# Fitting a minibinder to a HIT family protein

The surface this binder covered, on a HIT family protein from Lactococcus lactis, was mostly loop, bordered by a strand and short helical stretches. It offered a mix of greasy side chains and exposed backbone available for hydrogen bonding.

Target sequence: MNKYIFCQQIKSEQILSETEHFMVIFDINPVQTGHLLIVSKKHYMDIREMSDEVLFDLVKLEKNLVSKIYDIFEVDGVTIAQNNGSIMDIGTHCHVHVIPRYKNDGFWDNQKVVHHENDILKLKENLLKI

Starting binder, 89 residues: GKLIPVNDFIKFLKKIKPKFSKEGQEMIQNYIEVLEKKAKNNPKMSLKTLLGLAYQGILAYAGRVDEKELKKFGKLSEKFLKKKAKELN

The two are predicted to dock like this:
């Protein structure tokens, strides 16, 4: 299988941990050794599709995995990252990266982001109302 | 520890890849691509680092590649990398 991860194609042997709504596996293209993926069992394409029950399951699992990584590795931190919406590759579904981090590991360096014009004042105004 | 040229390990992996099943070749090809990306900024890596990446690759393919082939890949990789590290002393 290529680099896509599909719930239907995950073998039971790959599953490191499991909750009602999620599975934990190793990333096949790790940023660091110990890079994990949390993969949703249901084919969500965006966090906005998840119920409060599913979200609570996810956040609790994230907390547990962060704790495990600190217990097992001498990390400086853990990055949790998730793409939502059409930026996800076609043929994938919701997955969360859990990445061991170390000071000066360069994780945020060398990004080649093309800047998009966004209205920061409009954002501020809409967030202040909530 | 001594730093091993990642490209030497990639060359070795390309050499052994055809000796594996289609599924084993897919795993090894993915690992080669992982190493090629990392080599751009890290042309040399320690024995421990390269073994760790290899073991994660093996574990990530559990159930997708026959267990005997996973063990074969691990043993060949360990043997090559340990030999290379010794030669660099």
């Amino acid at each position: 299988m290529n680099k896509y991860i599909f719930c239907q194609q995950i073998k039971s042997e790959q599953i490191l941990s499991e909750t009602e709504h999620f599975m934990v596996i190793f990333d096949i293209n790790p940023v660091q050794t110990g890079h994990l993926l949390i993969v949703s069992k249901k084919h969500y394409m965006d966090i906005r599709e998840m119920s409060d029950e599913v979200l609570f399951d996810l956040v609790k699992l994230e907390k547990n995995l962060v704790s495990k990584i600190y217990d097992i590795f001498e990390v400086d931190g853990v990055t949790i990252a998730q793409n939502n919406g059409s930026i996800m590759d076609i043929g994938t579904h919701c997955h969360v990266h859990v990445i061991p981090r170390y000071k000066n590991d360069g994780f945020w360096d060398n990004q080649k982001v093309v800047h998009h014009e966004n209205d920061i004042l409009k954002l501020k105004e809409n967030l202040l109302k909530i | 520890g001594k730093l091993i040229p990642v490209n030497d390990f990639i060359k070795f992996l390309k050499k052994i890849k055809p000796k594996f099943s289609k599924e084993g070749q897919e795993m090894i090809q993915n690992y080669i691509e992982v190493l090629e990306k990392k080599a751009k900024n890290n042309p040399k890596m320690s024995l421990k680092t390269l073994l760790g990446l290899a073991y994660q690759g093996i574990l990530a393919y559990a159930g997708r590649v026959d267990e005997k082939e996973l063990k074969k890949f691990g043993k060949l990789s360990e043997k090559f990398l340990k030999k290379k590290a010794k030669e660099l002393n």

Every structure and binding effect here was computed, so however plausible, each is a prediction and not a measurement.

The binder's second and third helices lay against the target's F26 to H35 stretch, while the loop after helix 3 reached target Q9, E13 and Q14. A script chose the swaps, all in the binder. Each variant was built on and compared with the best design so far, called the template.

## 1. Q56L and G63Y

With Q56L and G63Y present, the binder's hold on the target was predicted to loosen sharply. No reliable pose emerged, and the template stayed.

Binder Q56, in helix 3, had rested on target F26 and P30 and hydrogen bonded to the backbone of target D27, G34 and H35. A leucine side chain cannot make such bonds. Binder G63 had only grazed target K11 and E13, and a bulky tyrosine may have disturbed its loop. Either swap could have been responsible.

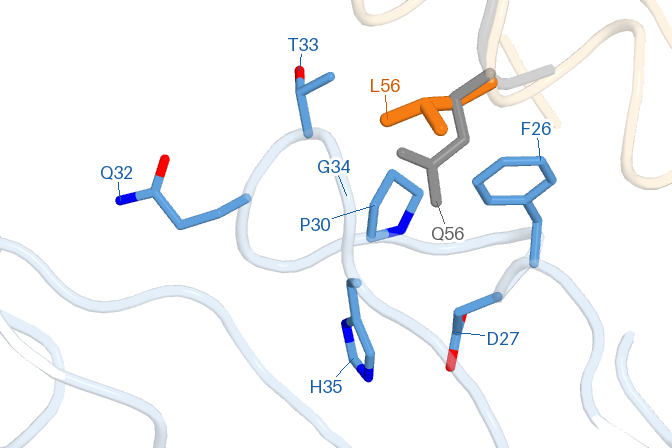
Q56L laid onto the template's pose near target F26, D27, P30, G34 and H35, with the old side chain gray, the new one orange and target residues blue. Only one of the repeated predictions is pictured each time, with dashes for its possible hydrogen bonds; the description keeps to bonds found in a majority of the models.

## 2. K38Q and L59K

In the presence of K38Q and L59K, predicted binding appeared greatly diminished. This variant also lacked a trustworthy pose and was dropped.

From helix 2, binder K38 had hydrogen bonded to the backbone of target P30 and V31, which a shorter, neutral glutamine might struggle to do. In helix 3, binder L59 had leaned on target F26, so lysine brought a charge to a greasy contact.

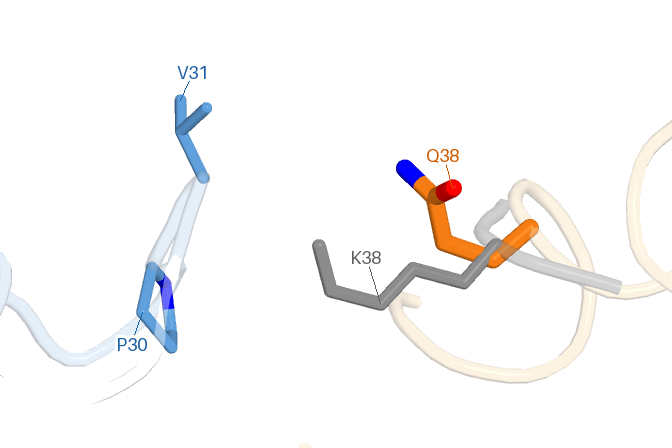
K38Q laid onto the template's pose beside target P30 and V31.

## 3. N41D and Q56M

For N41D and Q56M, the predicted outcome was a loss of affinity, so the template stood.

Binder N41, in helix 2, had merely brushed target N110, and aspartate made no lasting contact. Methionine at 56 lay against target F26, P30, T33 and G34 but made none of glutamine's three backbone hydrogen bonds. That suggested filling this space was not enough without a polar tip.

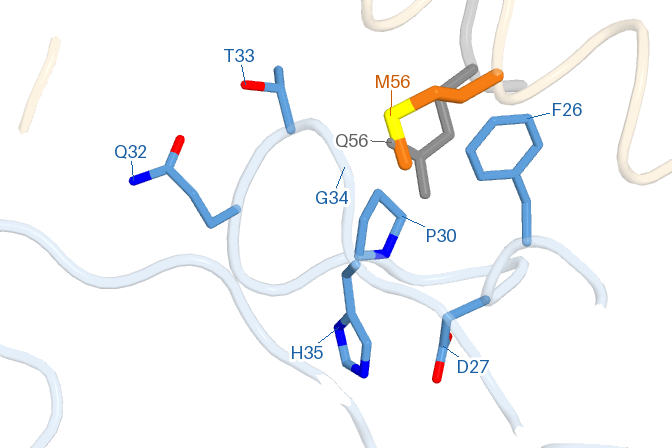
Q56M among target F26, D27, P30, T33, G34 and H35.

## 4. L53Y and Y61F

Provided L53Y and Y61F were present, the binder's hold was expected to tighten. This variant became the template.

Binder L53, in helix 3, had hardly reached target P30 and T33. Tyrosine settled against target P30, Q32 and T33 and hydrogen bonded to the backbone of target V31, its ring and hydroxyl suiting a loop with both nonpolar and polar parts. Binder position 61 still rested on target I28 after losing its hydroxyl, and binder N30 gained packing there too. The new contacts pointed toward Y53, although neither swap was tried alone.

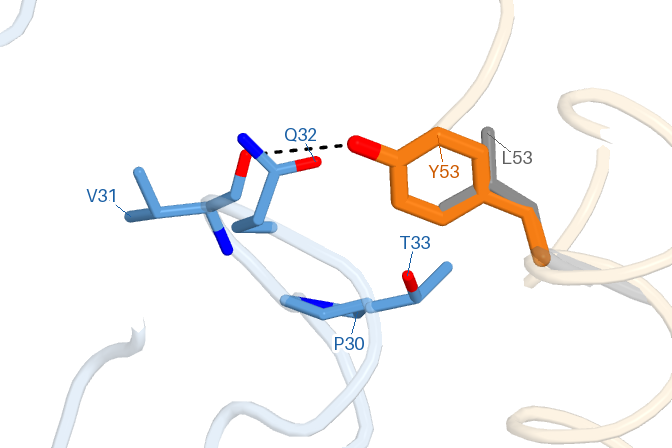
L53Y beside target P30, V31, Q32 and T33.

## 5. L59Q and R64K

With L59Q and R64K, modelled binding appeared diminished, and neither was kept.

Glutamine at 59 still touched target F26, adding contact with target L16 and a hydrogen bond to the backbone of target E13. In the binder's loop, R64 had packed against target Q14 and hydrogen bonded to it and to the backbone of target Q9. Lysine only lay against target K11. Binder Y53 also lost its bond to target V31. The losses apparently outweighed the new contacts.

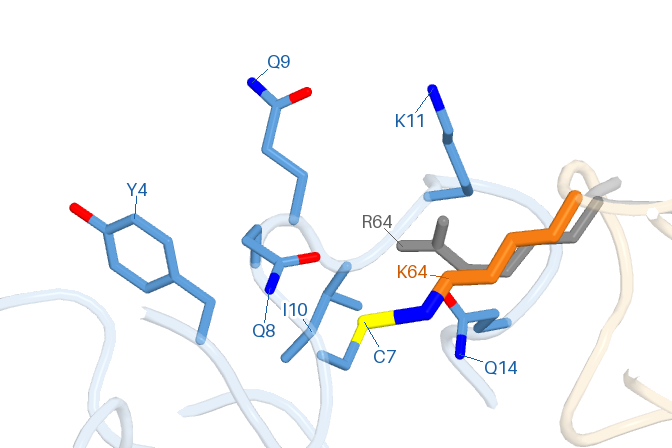
R64K near target Q9, K11 and Q14.

## 6. Y53S and Q56E

The prediction for Y53S and Q56E was a large loss of affinity, leaving the template in place.

Serine at 53 kept none of tyrosine's contacts. Glutamate at 56 retained only the packing on target F26 and the bond to target G34. It has glutamine's shape, but its charged tip cannot donate hydrogen bonds to backbone carbonyls. Binder K38 lost both its backbone bonds too, so the damage extended beyond the swapped sites.

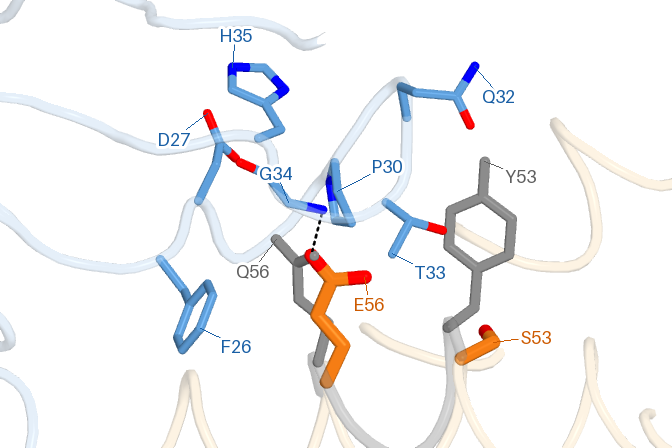
Q56E and Y53S along target F26, D27, P30, T33, G34 and H35.

## 7. L59K and A62S

Given L59K and A62S, the binder's hold was predicted to weaken severely. With no dependable pose, the variant was discarded.

Binder A62, in the loop, had sat against target E13, and serine was a modest change toward polarity. L59K had now appeared in two variants with no settled pose, making a charge beside target F26 the likelier culprit, though it always had a partner swap.

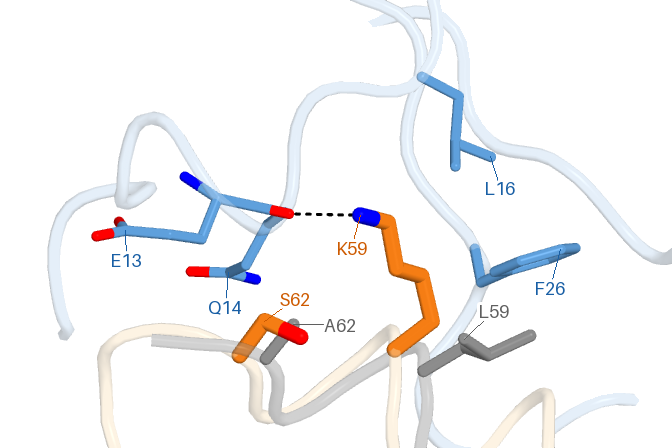
L59K and A62S near target E13, Q14, L16 and F26.

## 8. E26D and Q56N

In the presence of E26D and Q56N, computed binding appeared weaker, and the template was retained.

Binder position 26, in helix 2, had no consistent target contact with either acid. Asparagine at 56 kept the bonds to target D27 and G34 and the packing on target P30, but lost target F26 and H35. The same amide, one carbon shorter, seemed unable to span the site. A new bond from binder R64 to the backbone of target I5 did not make up the difference.

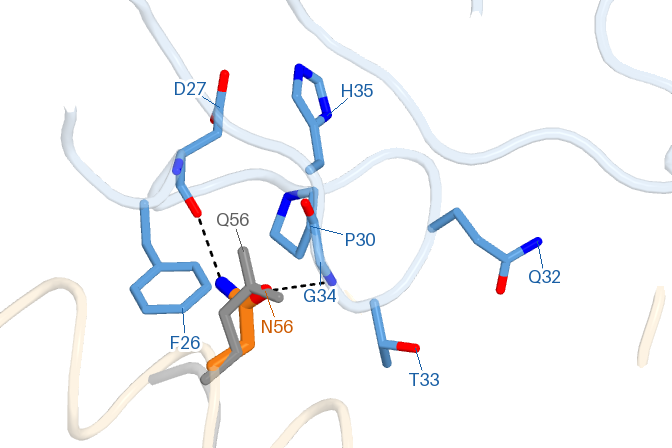
Q56N among target F26, D27, P30, G34 and H35.

## 9. E33L and Q56R

For E33L and Q56R, the predicted outcome was a steep drop in affinity. No credible pose was found, and both were set aside.

Binder E33, in helix 2, had no regular target contact to lose. Arginine at 56 could donate hydrogen bonds, but was probably too long for the space glutamine occupied, and brought a charge besides.

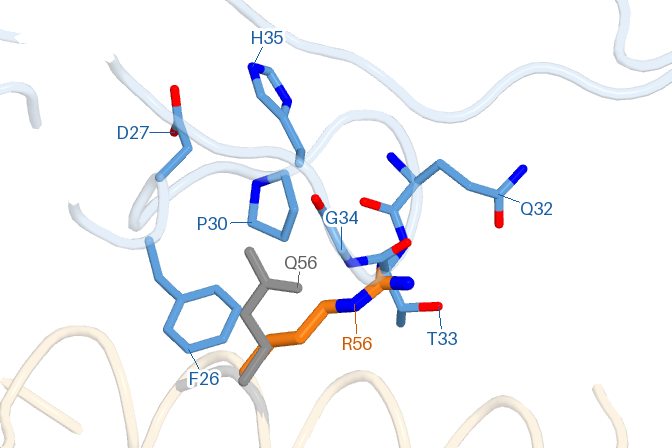
Q56R laid onto the template's pose near target F26, D27, P30, G34 and H35.

## 10. N30H and Y53L

With N30H and Y53L present, the hold was expected to loosen, so the template did not change.

Histidine at binder position 30, in helix 2, preserved asparagine's packing and backbone bond at target I28 and added a bond to target N29. Leucine at 53 went back to skimming target P30 and T33, and binder V34 slipped off target P30. Because F61 was still present, the result strengthened the case for tyrosine at 53 without isolating it.

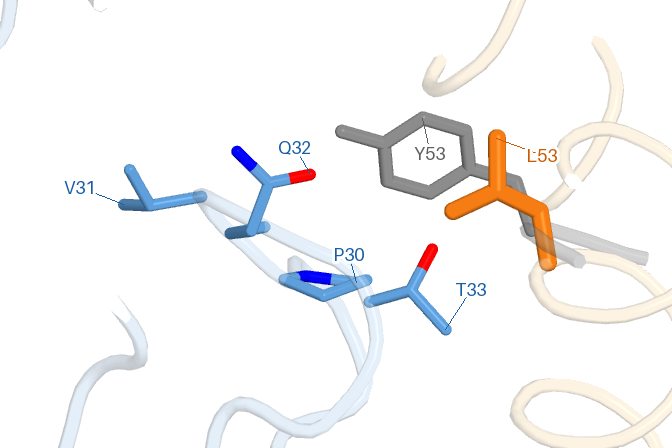
Y53L beside target P30, V31, Q32 and T33.

## 11. N30L and K38I

Under N30L and K38I, predicted binding appeared diminished, and the variant was not kept.

Leucine at 30 gave up target I28 and touched target M1 instead. Isoleucine at 38 lost lysine's bonds to target P30 and V31 and found no stable replacement. Binder Y53 and Q56 also lost their bonds to target V31 and D27, respectively. Nonpolar side chains seemed poor substitutes where helix 2 met exposed backbone.

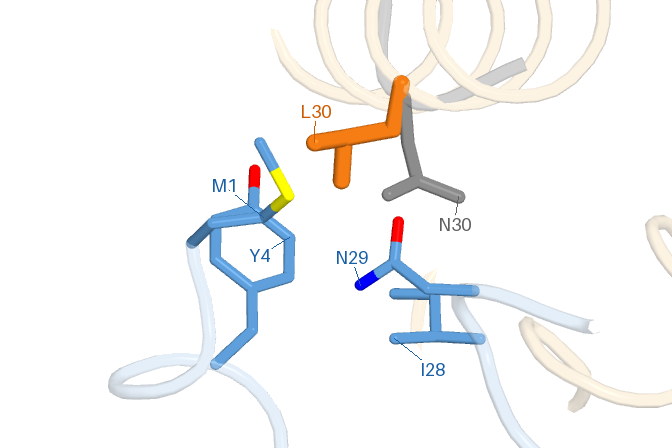
N30L near target M1, Y4, I28 and N29.

## 12. Y53T and A62Q

The forecast for Y53T and A62Q was a loss of affinity, and the template carried on.

Threonine at 53 only grazed target T33, its hydroxyl presumably too close to the helix to stand in for tyrosine's. Glutamine at 62 traded alanine's packing on target E13 for glancing contact with target E13 and Q14. Binder R64 picked up a hydrogen bond to target Q8, evidently too little compensation.

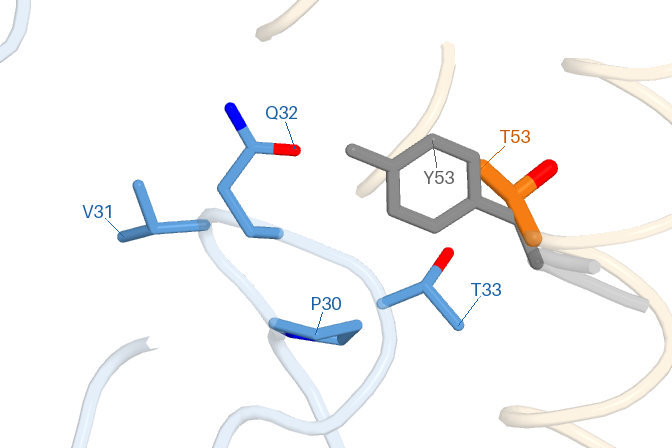
Y53T beside target P30, V31, Q32 and T33.

## 13. A60M and R64T

Provided A60M and R64T were present, the hold was predicted to loosen greatly. Neither went forward.

Binder A60, in helix 3, had touched target I28 and bonded through its own backbone to target Q14. Methionine kept both and also reached target I5, I25 and F26, while the backbone of binder A62 gained a bond to target Q14. Threonine at 64 lost arginine's bonds and just brushed target Q8, K11 and Q14. Crowding at 60 or the short side chain at 64 might have been costly, but the contacts did not settle which.

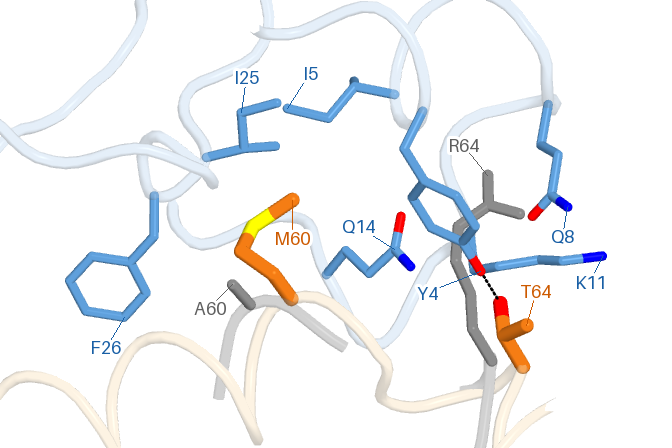
A60M and R64T near target I5, Q8, K11, Q14, I25 and F26.

## 14. N30T and Y53Q

In the presence of N30T and Y53Q, modelled binding appeared much weaker, and the template remained.

Threonine at 30 still lay on target I28 but lacked the backbone bond. Glutamine at 53 scarcely reached target T33, and binder V34 lost target P30. Both positions stayed polar, so reach and shape probably mattered as well as polarity.

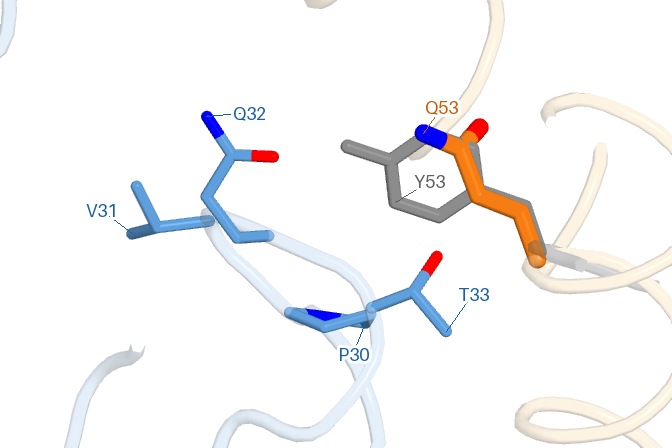
Y53Q beside target P30, V31, Q32 and T33.

## 15. T49V and G57M

For T49V and G57M, the predicted outcome was a gain of affinity, and this variant became the template.

Neither helix 3 position had made steady target contact. Now binder V49 brushed target T33, and binder M57 lightly touched target I28 and P30. Such faint contacts explained little. Methionine favors a helix more than glycine does and may have steadied this one, but the two swaps were never separated.

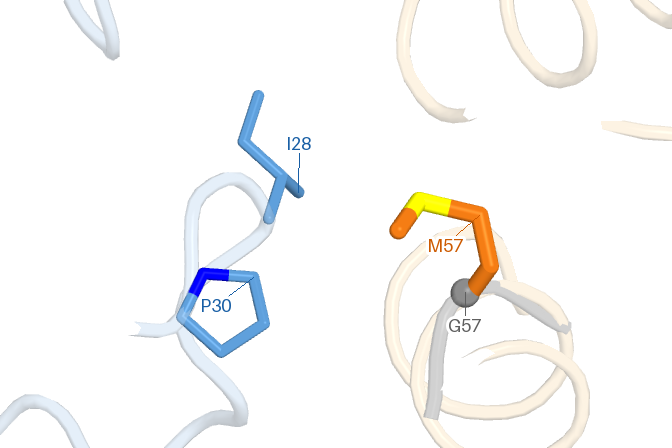
G57M near target I28 and P30.

## 16. N30H and R64F

With N30H and R64F present, the hold was expected to stay about the same, so the template was kept.

Histidine at 30 again maintained the contacts with target I28 and bonded to target N29. Phenylalanine at 64 gave up arginine's hydrogen bonds and its packing on target I5, resting on target K11 and Q14. Binder M57 packed more firmly against target I28 and P30, while binder V34 lost target N29 and P30, and binder K38 lost its bond to target V31. Gains and losses seemed to cancel.

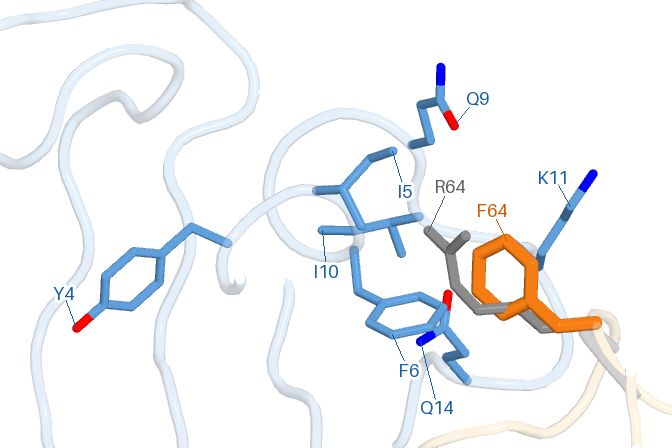
R64F near target I5, Q9, K11 and Q14.

## 17. K37R and R64F

In the presence of K37R and R64F, predicted binding appeared essentially unaffected, and the template stayed.

Binder K37, in helix 2, had only skimmed target N29, whereas arginine hydrogen bonded to it. Phenylalanine at 64 lay against target F6, K11 and Q14, and binder M57 packed against target I28. A broad ring may have replaced arginine's bonds with packing, though its partner swaps could have masked a cost both times.

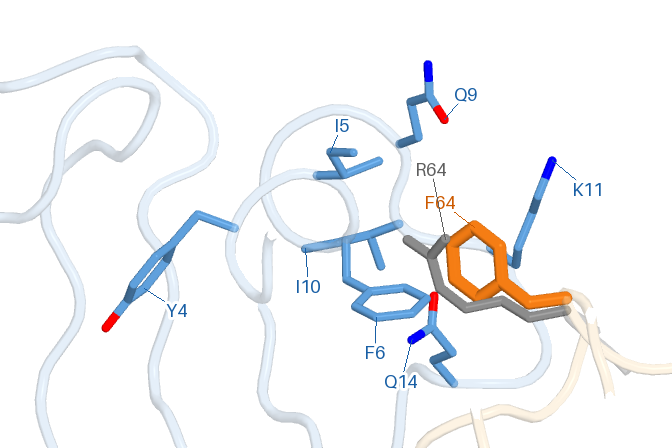
R64F near target F6, Q9, K11 and Q14.

## What this target wants from a binder

The best design was variant 15, carrying T49V, L53Y, G57M and Y61F. It was predicted to bind far better than the start, with a confidently modelled interface.

Final binder: GKLIPVNDFIKFLKKIKPKFSKEGQEMIQNYIEVLEKKAKNNPKMSLKVLLGYAYQMILAFAGRVDEKELKKFGKLSEKFLKKKAKELN

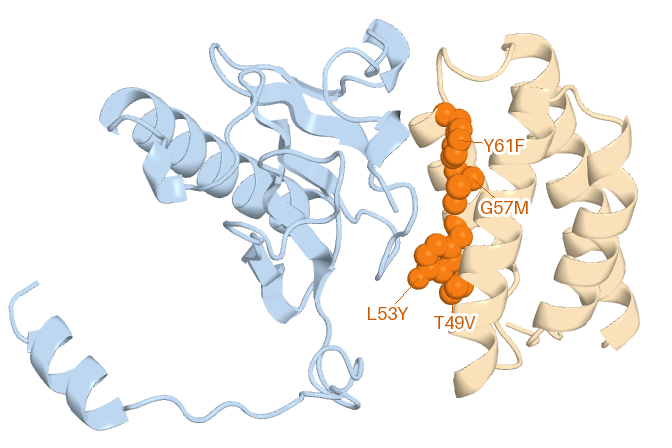
The final complex, with the target pale blue, the binder pale orange and side chains that differ from the start shown as orange spheres.

The predictions favored hydrogen bonds to the target's exposed loop backbone, surrounded by nonpolar packing. Since swaps came in pairs, each preference is an inference. At binder position 56, they favored glutamine, whose neutral amide reached target D27, G34 and H35. At 53, they favored tyrosine, covering target P30, Q32 and T33 while bonding to target V31. Helix 2 did best with lysine at 38 and a hydrogen bond donor, asparagine or possibly histidine, at 30.

Around target F26, I28 and P30, the favored binder residues were nonpolar: V34, M57, L59, A60 and F61. Valine at 49 and alanine at 62 completed the edges, and position 64 appeared to suit a large side chain with a flat end, arginine or phenylalanine.

The predictions argued against shorter, charged or purely greasy replacements at 56, smaller side chains at 53, nonpolar ones at 30 and 38, lysine or threonine at 64, and a polar or, especially, positively charged residue at 59.